Designing a nanobody against flagellar FliJ

The target is the flagellar protein FliJ from Lachnospiraceae: MQKLLPSEQIAEFLDFLQECQSIYKTNIQEVWKYDKRQQDQLHDLEFAMDYKERCRIGTRVHNERLARRACKDQAEMTEEIAKFCSDKQNKQFLDKLKGLVERQRRAEEYLTGERHYNRRGGDAEC

The binder starts as this nanobody, numbered sequentially rather than by an antibody scheme: QVKLQQSGGGLVQPGGSLRLSCAASESLLGFFSLGWYRQAPGNQRELVATIKGSGSTNYADSVKGRFTISRDNAKNTVYLQMNNLEPGDTAVYYCNLKRLGFSGGFADYWGQGTQVTVSS

In silico complex, binder last:
């Protein structure tokens, strides 16, 4: 487990939400791609010339259906997060959290850097 | 179920370069994270590089500036370009794909490993 400053933990959470949005979008597109390929595969099966070709097509259908299911599952796993993050008011709130990360990071930078004590009284140079 | 086939390792002199490849049996777009790990004899497997769906990359400090992770979504292949290799880079390199898991955390898929040897 990686040791993270408070600002980094919030940043990691925000990054996770962003990655979930990306996963939702790309996996939905992959599901659509597989659906289109399935139509072509059914056509190929209908016109396959012999048993060997039908077996080859069947294996391809099996593998692509499993891959499609995995993509659909990933999309469903992230759907509510993607809906939340795409809402305008929620986007504005998430942007405020990005601002908080920046303010907290600056405070942490001060605390982890070299701190200088300013003298409270002046030096007498007379 | 996801099958990963690695290639590209071998023996190289210090300062040399290698490119590792990892071909997946299905689309890379379905994965949360793609990465490379390495393990020298007697050591724990350590992270080398990752690339997320957004394109965000992360590298171990020991390889920053020398290694580059990339992906070719059309070929379902993840690459690790390793430049200016050092004897300390000698290890078995493993590709790793991570997908969101139903029991929490991530489901991990690992390649078979490929030996990289940098002889001094």
């Amino acid at each position: 487990m990686q040791k993270l400053l408070p600002s980094e933990q919030i940043a990691e959470f925000l990054d996770f939400l962003q990655e979930c949005q990306s996963i939702y979008k790309t996996n939905i597109q992959e599901v659509w791609k597989y659906d289109k390929r399935q139509q072509d595969q059914l056509h190929d099966l209908e016109f396959a010339m012999d048993y060997k070709e039908r077996c080859r097509i069947g294996t391809r259908v099996h593998n692509e259906r499993l891959a499609r299911r995995a993509c659909k599952d990933q999309a469903e796993m992230t759907e509510e997060i993607a809906k939340f993050c795409s809402d305008k008011q929620n986007k504005q709130f998430l942007d405020k959290l990005k601002g908080l990360v920046e303010r907290q990071r600056r405070a942490e930078e001060y605390l982890t850097g070299e701190r200088h004590y300013n003298r409270r009284g002046g030096d007498a140079e007379c | 179920q996801v099958k990963l086939q690695q290639s590209g390792g071998g023996l190289v002199q210090p300062g040399g370069s290698l490119r590792l490849s990892c071909a997946a049996s299905e689309s890379l777009l379905g994965f949360f994270s793609l990465g490379w790990y390495r393990q020298a004899p007697g050591n724990q497997r350590e992270l080398v590089a990752t690339i997320k769906g957004s394109g965000s990359t992360n590298y171990a400090d020991s390889v920053k500036g020398r290694f580059t992770i990339s992906r070719d979504n059309a070929k379902n292949t993840v690459y690790l370009q390793m430049n200016n290799l050092e004897p300390g880079d000698t290890a078995v390199y493993y590709c790793n794909l991570k997908r969101l898991g139903f029991s929490g955390g991530f489901a991990d898929y690992w390649g078979q490993g490929t030996q990289v040897t940098v002889s001094s």

Every structure and outcome here reflects how a prediction model sees the interface, and none is a laboratory measurement.

What does the substitution R99L do to the binder, whose R99 in the CDR3 loop rests against the target's Q74? Computed binding goes down sharply. The nanobody can no longer be placed on the target with confidence, so there are no new contacts to interpret. The starting design remains the template, the best design so far, on which each round builds.

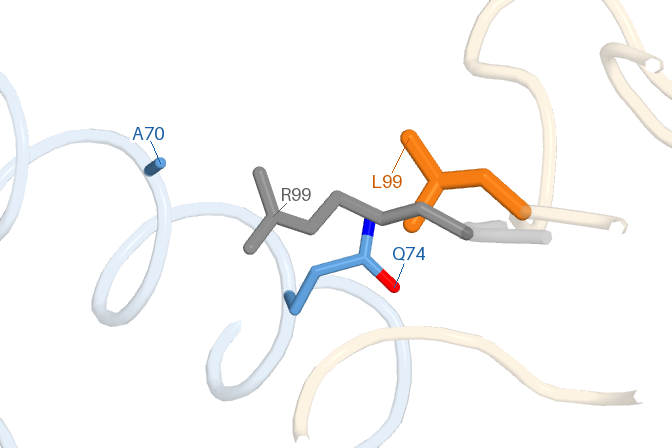
R99L is shown near target A70 and Q74, with the old side chain in gray, the new one in orange and target residues in blue. Only one of the repeated predictions is pictured each time, with dashes for its possible hydrogen bonds; some don't hold up in repeat predictions, and the text doesn't count them.

How does a small polar residue fare at the same spot beside target Q74, in R99S? Predicted affinity is again far lower, and the binding geometry is uncertain. Since neither leucine nor serine can stand in for arginine, its length or positive charge may matter.

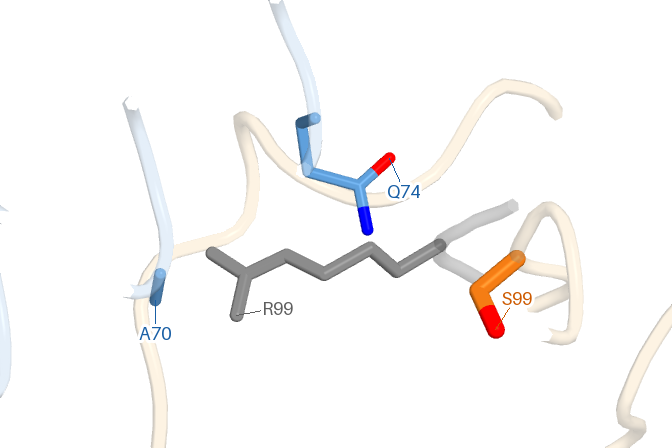
R99S is shown with target A70 and Q74.

In CDR1, the binder's F32 lies against target F16 and E19. What should we expect of F32L? This substitution is predicted to diminish binding and is set aside. Leucine keeps E19 and picks up target I23 but loses F16, which suggests that it is too short to reach a useful hydrophobic partner.

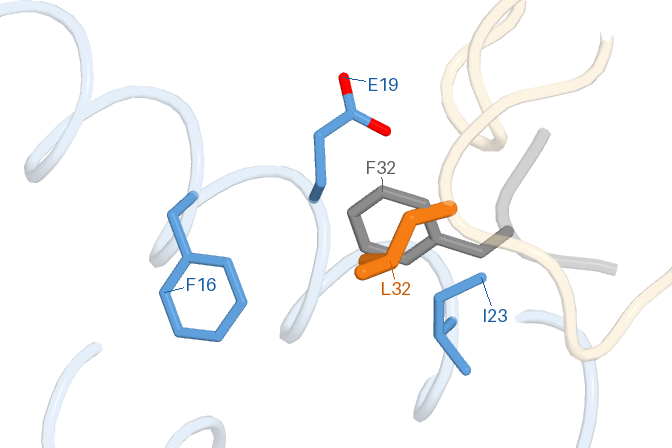
F32L is shown among target F16, E19 and I23.

And if that phenylalanine against target F16 and E19 becomes methionine, in F32M? Computed binding goes up, and M32 enters the template. Methionine holds both contacts and adds target C20. Its flexible, unbranched chain probably follows the helix surface more closely than a rigid ring, while reaching farther than leucine.

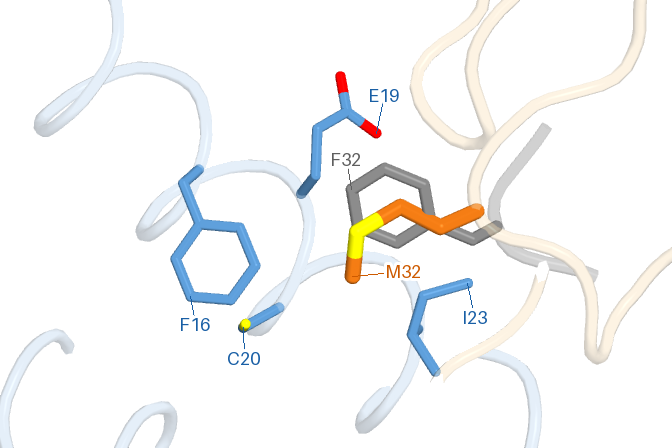
F32M is shown with target F16, E19, C20 and I23.

The binder's G30 only grazes target I23, N27 and Q74, while its F102 in CDR3 sits on D73 and M77. What comes of making G30V and F102L together? Predicted affinity is higher, and both are carried forward. V30 settles against target A70 and C71, L102 retains the phenylalanine's partners, and the binder's M32 now reaches I23 too. Filling the space beside the glycine is a plausible reason, but this round cannot assign the gain to either substitution.

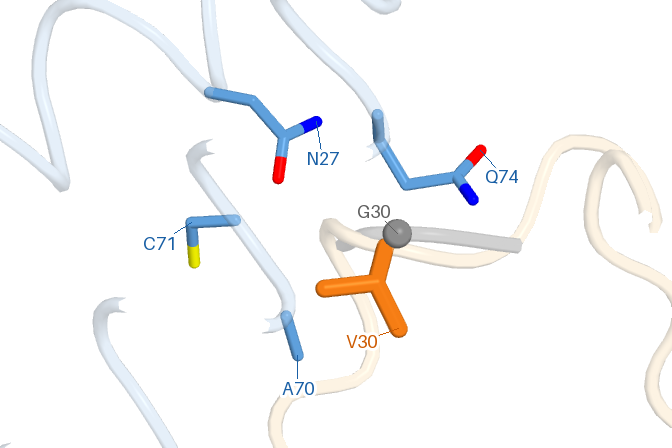
G30V is shown with target N27, A70, C71 and Q74.

In CDR2, the binder's G53 makes backbone hydrogen bonds to target E19 and S22. What happens when G53N gives it a side chain? The change is predicted to boost binding, so the template now carries V30, M32, N53 and L102. Asparagine keeps the backbone bond to E19, hydrogen-bonds to target S22 and T26, and leans on S22 and I23. A compact polar group seems well matched to this hydroxyl-bearing stretch of helix.

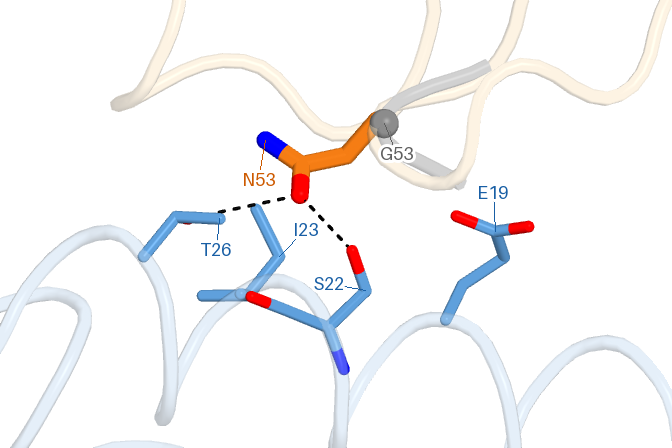
G53N is shown beside target E19, S22, I23 and T26.

What if V30Y puts an aromatic ring where the binder's valine meets target A70 and C71? Computed binding goes down, and valine stays. Tyrosine touches the same residues, but the binder's L102 loses target D73. The larger side chain may be nudging CDR3 out of place.

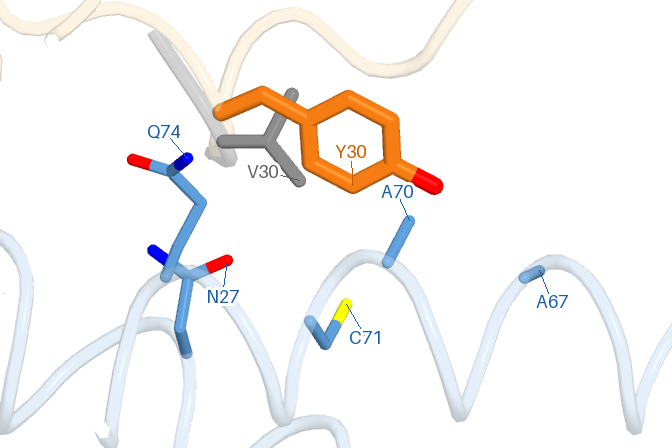
V30Y is shown with target N27, A67, A70, C71 and Q74.

The binder's S54 hydrogen-bonds to target E19 and also makes backbone bonds to E19 and S22. How does S54H compare? Its predicted affinity is lower than the template's. Histidine bonds to target D15, touches Q18 and E19, and keeps the backbone bond to E19. Serine's other bonds disappear, however, and the binder's K52 no longer rests on E19. The new contacts apparently do not repay the disturbance to this polar network.

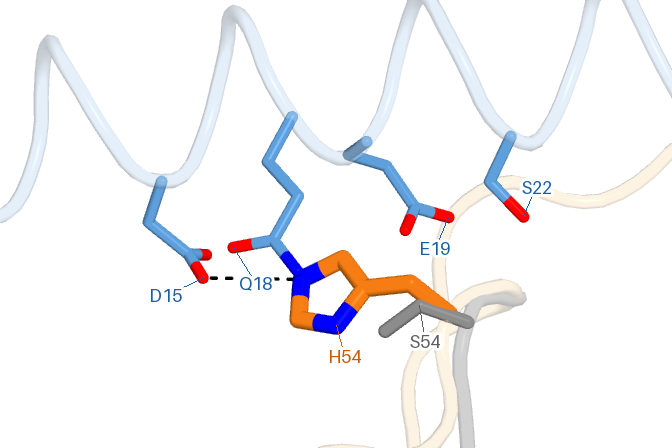
S54H is shown with target D15, Q18, E19 and S22.

Does it matter if the binder's valine against target A70 and C71 grows by one carbon, in V30L? Computed binding is about the same, and the template keeps valine. Leucine has the same partners, so the site seems to accept a slightly longer aliphatic chain without rewarding it.

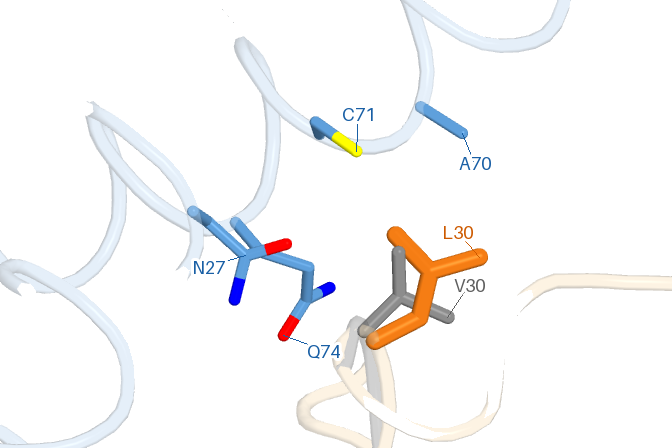
V30L is shown near target N27, A70, C71 and Q74.

The binder's S54 bonds to target E19 and S22, while its L100 in CDR3 lies against F16 and M77 and makes a backbone hydrogen bond to Q74. Where does S54N with L100H take us? The pair is predicted to diminish binding greatly. N54 retains only the backbone bond to S22, H100 keeps leucine's contacts, and the binder's M32 loses target C20. The cost could come from the missing bonds to E19, from a polar ring on a hydrophobic patch, or from both.

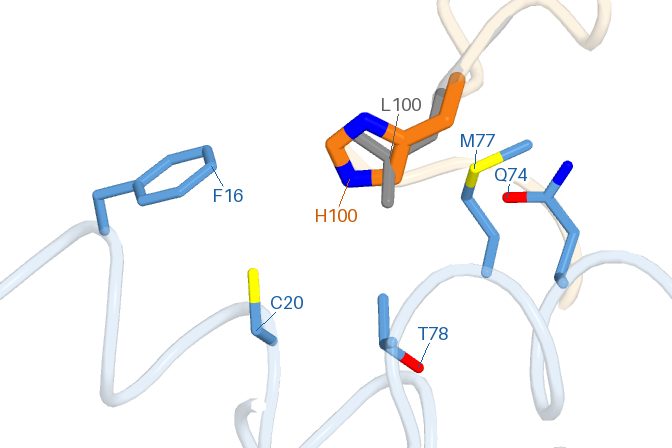
L100H is shown with target F16, C20, Q74, M77 and T78.

What about V30W with F106L, replacing the binder's valine on target A70 and C71 and its phenylalanine on target F16? Predicted affinity is lower, and neither is kept. Tryptophan touches A70 and Q74 but not C71, L106 finds no lasting partner, and the binder's L102 loses target D73. That loss echoes tyrosine at position 30 and hints at crowding, although giving up the F16 contact could matter as much.

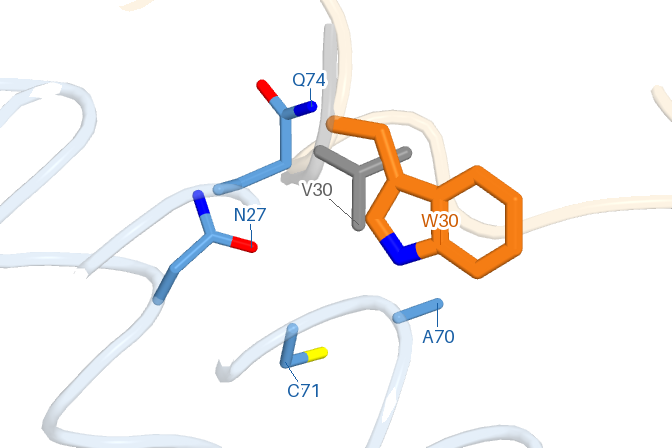
V30W is shown with target N27, A70, C71 and Q74.

Threonine has valine's shape, with a hydroxyl in place of one methyl. How does V30T fare at the binder's contact with target A70 and C71? Predicted affinity hardly moves, and the template is unchanged. Threonine keeps both partners and adds target Q74, suggesting that size matters more here than strict hydrophobicity.

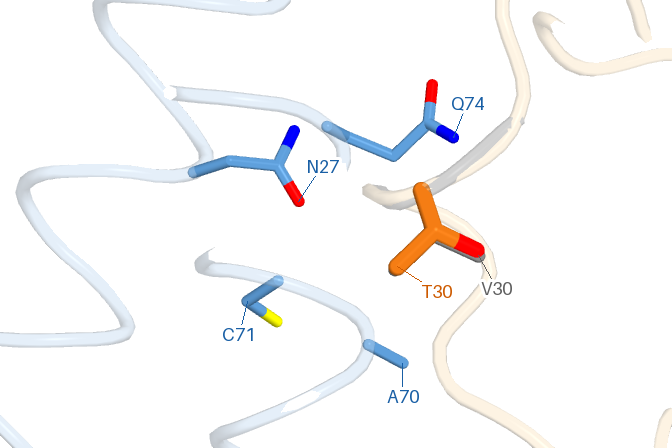
V30T is shown beside target N27, A70, C71 and Q74.

The binder's L29 makes a backbone hydrogen bond to target N27 and rests on E30, while its R99 now just brushes A70 and Q74. What follows from L29I with R99K? Computed binding holds roughly level, and the template stands. Isoleucine preserves leucine's interactions and adds packing against target N27 and C71, while lysine only skims Q74. Set beside the leucine and serine results, this fits a need for a long, positive side chain at 99, though such faint contacts do not explain why.

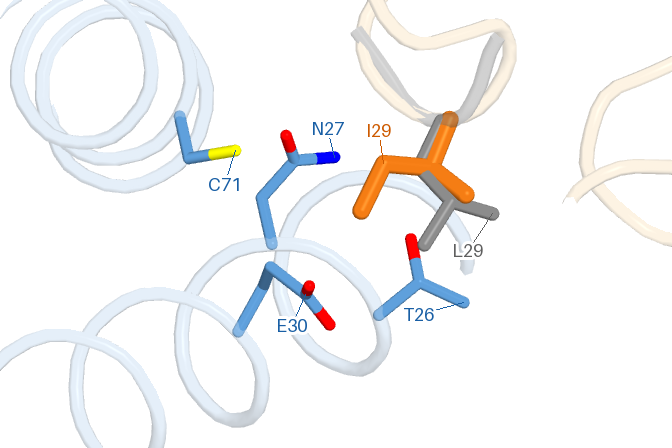
L29I is shown with target T26, N27, E30 and C71.

What happens when L100R brings a charge to the binder position that sits on target F16 and M77 and bonds through its backbone to Q74? Computed binding goes down steeply, and leucine stays. No reliable bound arrangement emerges. One reasonable inference is that this hydrophobic patch cannot accommodate a long, charged group.

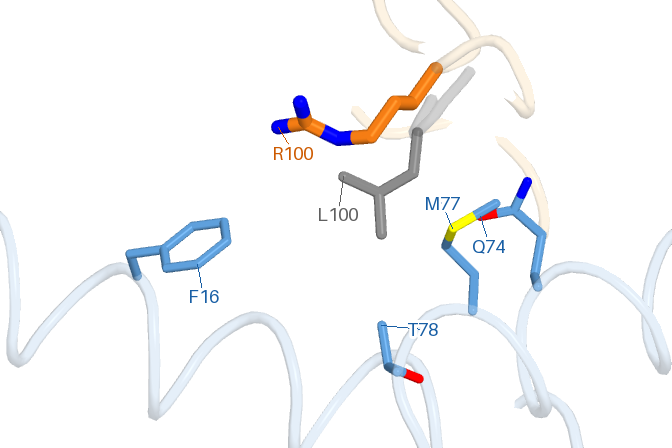
L100R is shown with target F16, Q74, M77 and T78.

How does the binder respond to L29H alone, at the leucine that touches target E30 and makes a backbone bond to N27? There is little change in predicted affinity, so L29 remains. Histidine keeps both interactions, and the binder's V30 gains a contact with target Q74. Position 29 may be tolerant because its hydrogen bond needs no particular side chain.

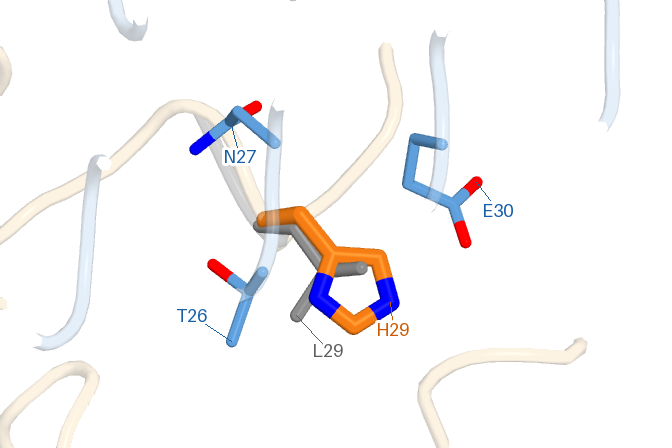
L29H is shown near target T26, N27 and E30.

The binder's N53 bonds to target E19, S22 and T26 and lies against S22 and I23. What does shortening it with N53S do? Computed binding stays about where it was, and the template retains asparagine. Serine gives up T26 but makes backbone bonds to E19 and S22, bonds further to the side chain and backbone of E19, and still touches I23. The binder's V30 also gains target Q74. The T26 bond thus looks replaceable, with either small polar residue finding partners along this helix.

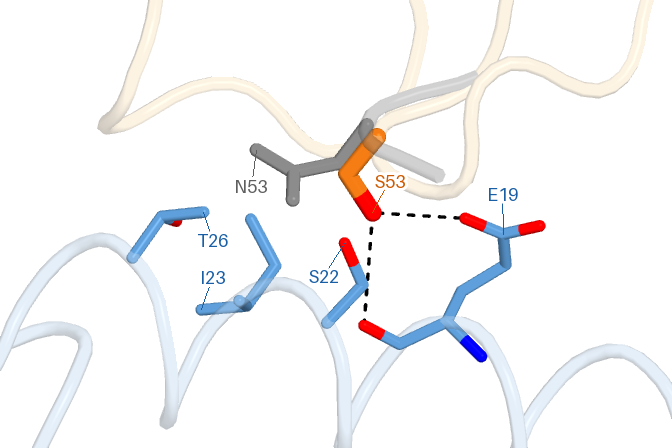
N53S is shown with target E19, S22, I23 and T26.

The binder's K52 in CDR2 forms a salt bridge with target D15 and lies along E19. What is the effect of K52T? Predicted affinity is far lower, and the substitution is dropped. The nanobody binds in a different modelled orientation, with threonine touching and hydrogen-bonding to target E30. Lysine's reach and charge probably help hold CDR2 at the acidic patch formed by D15 and E19.

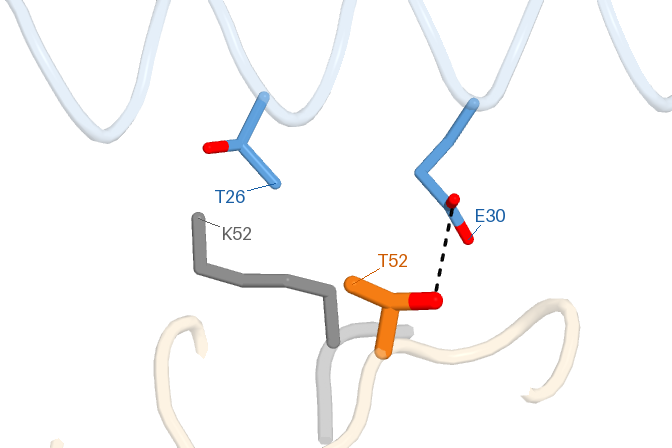
K52T is shown with target T26 and E30, with the old binder laid onto the new pose.

The best design overall carries G30V, F32M, G53N and F102L, and its predicted affinity is far higher than that of the start: QVKLQQSGGGLVQPGGSLRLSCAASESLLVFMSLGWYRQAPGNQRELVATIKNSGSTNYADSVKGRFTISRDNAKNTVYLQMNNLEPGDTAVYYCNLKRLGLSGGFADYWGQGTQVTVSS

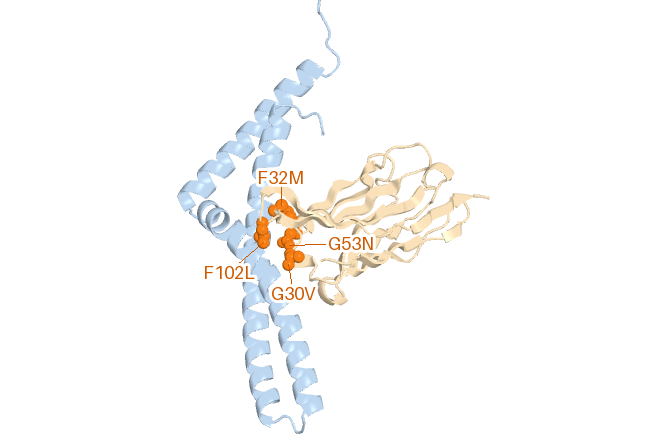
The whole final complex is shown with the target in pale blue, the binder in pale orange and the side chains that differ from the start as orange spheres.

What, then, does this target want from a binder? Around target F16, C20, I23 and M77, the predictions favor hydrophobic side chains. Methionine is preferred at binder position 32 over phenylalanine or leucine, and leucine at 100 spans target F16 and M77. The binder's L102 and F106 extend this cover, though neither position is tested alone. Against target A70 and C71, binder position 30 suits a modest side chain, with valine, leucine and threonine about equal.

Along the target's polar stretch from D15 to T26, the predictions favor a binder with lysine at 52 for the salt bridge, asparagine or serine at 53, and serine at 54 to bond with E19. They also favor a long, positive residue at 99, while position 29 accepts several side chains. They argue against large aromatics at 30, histidine at 54, arginine at 100, and trading the positive residues at 52 or 99 for shorter, neutral ones.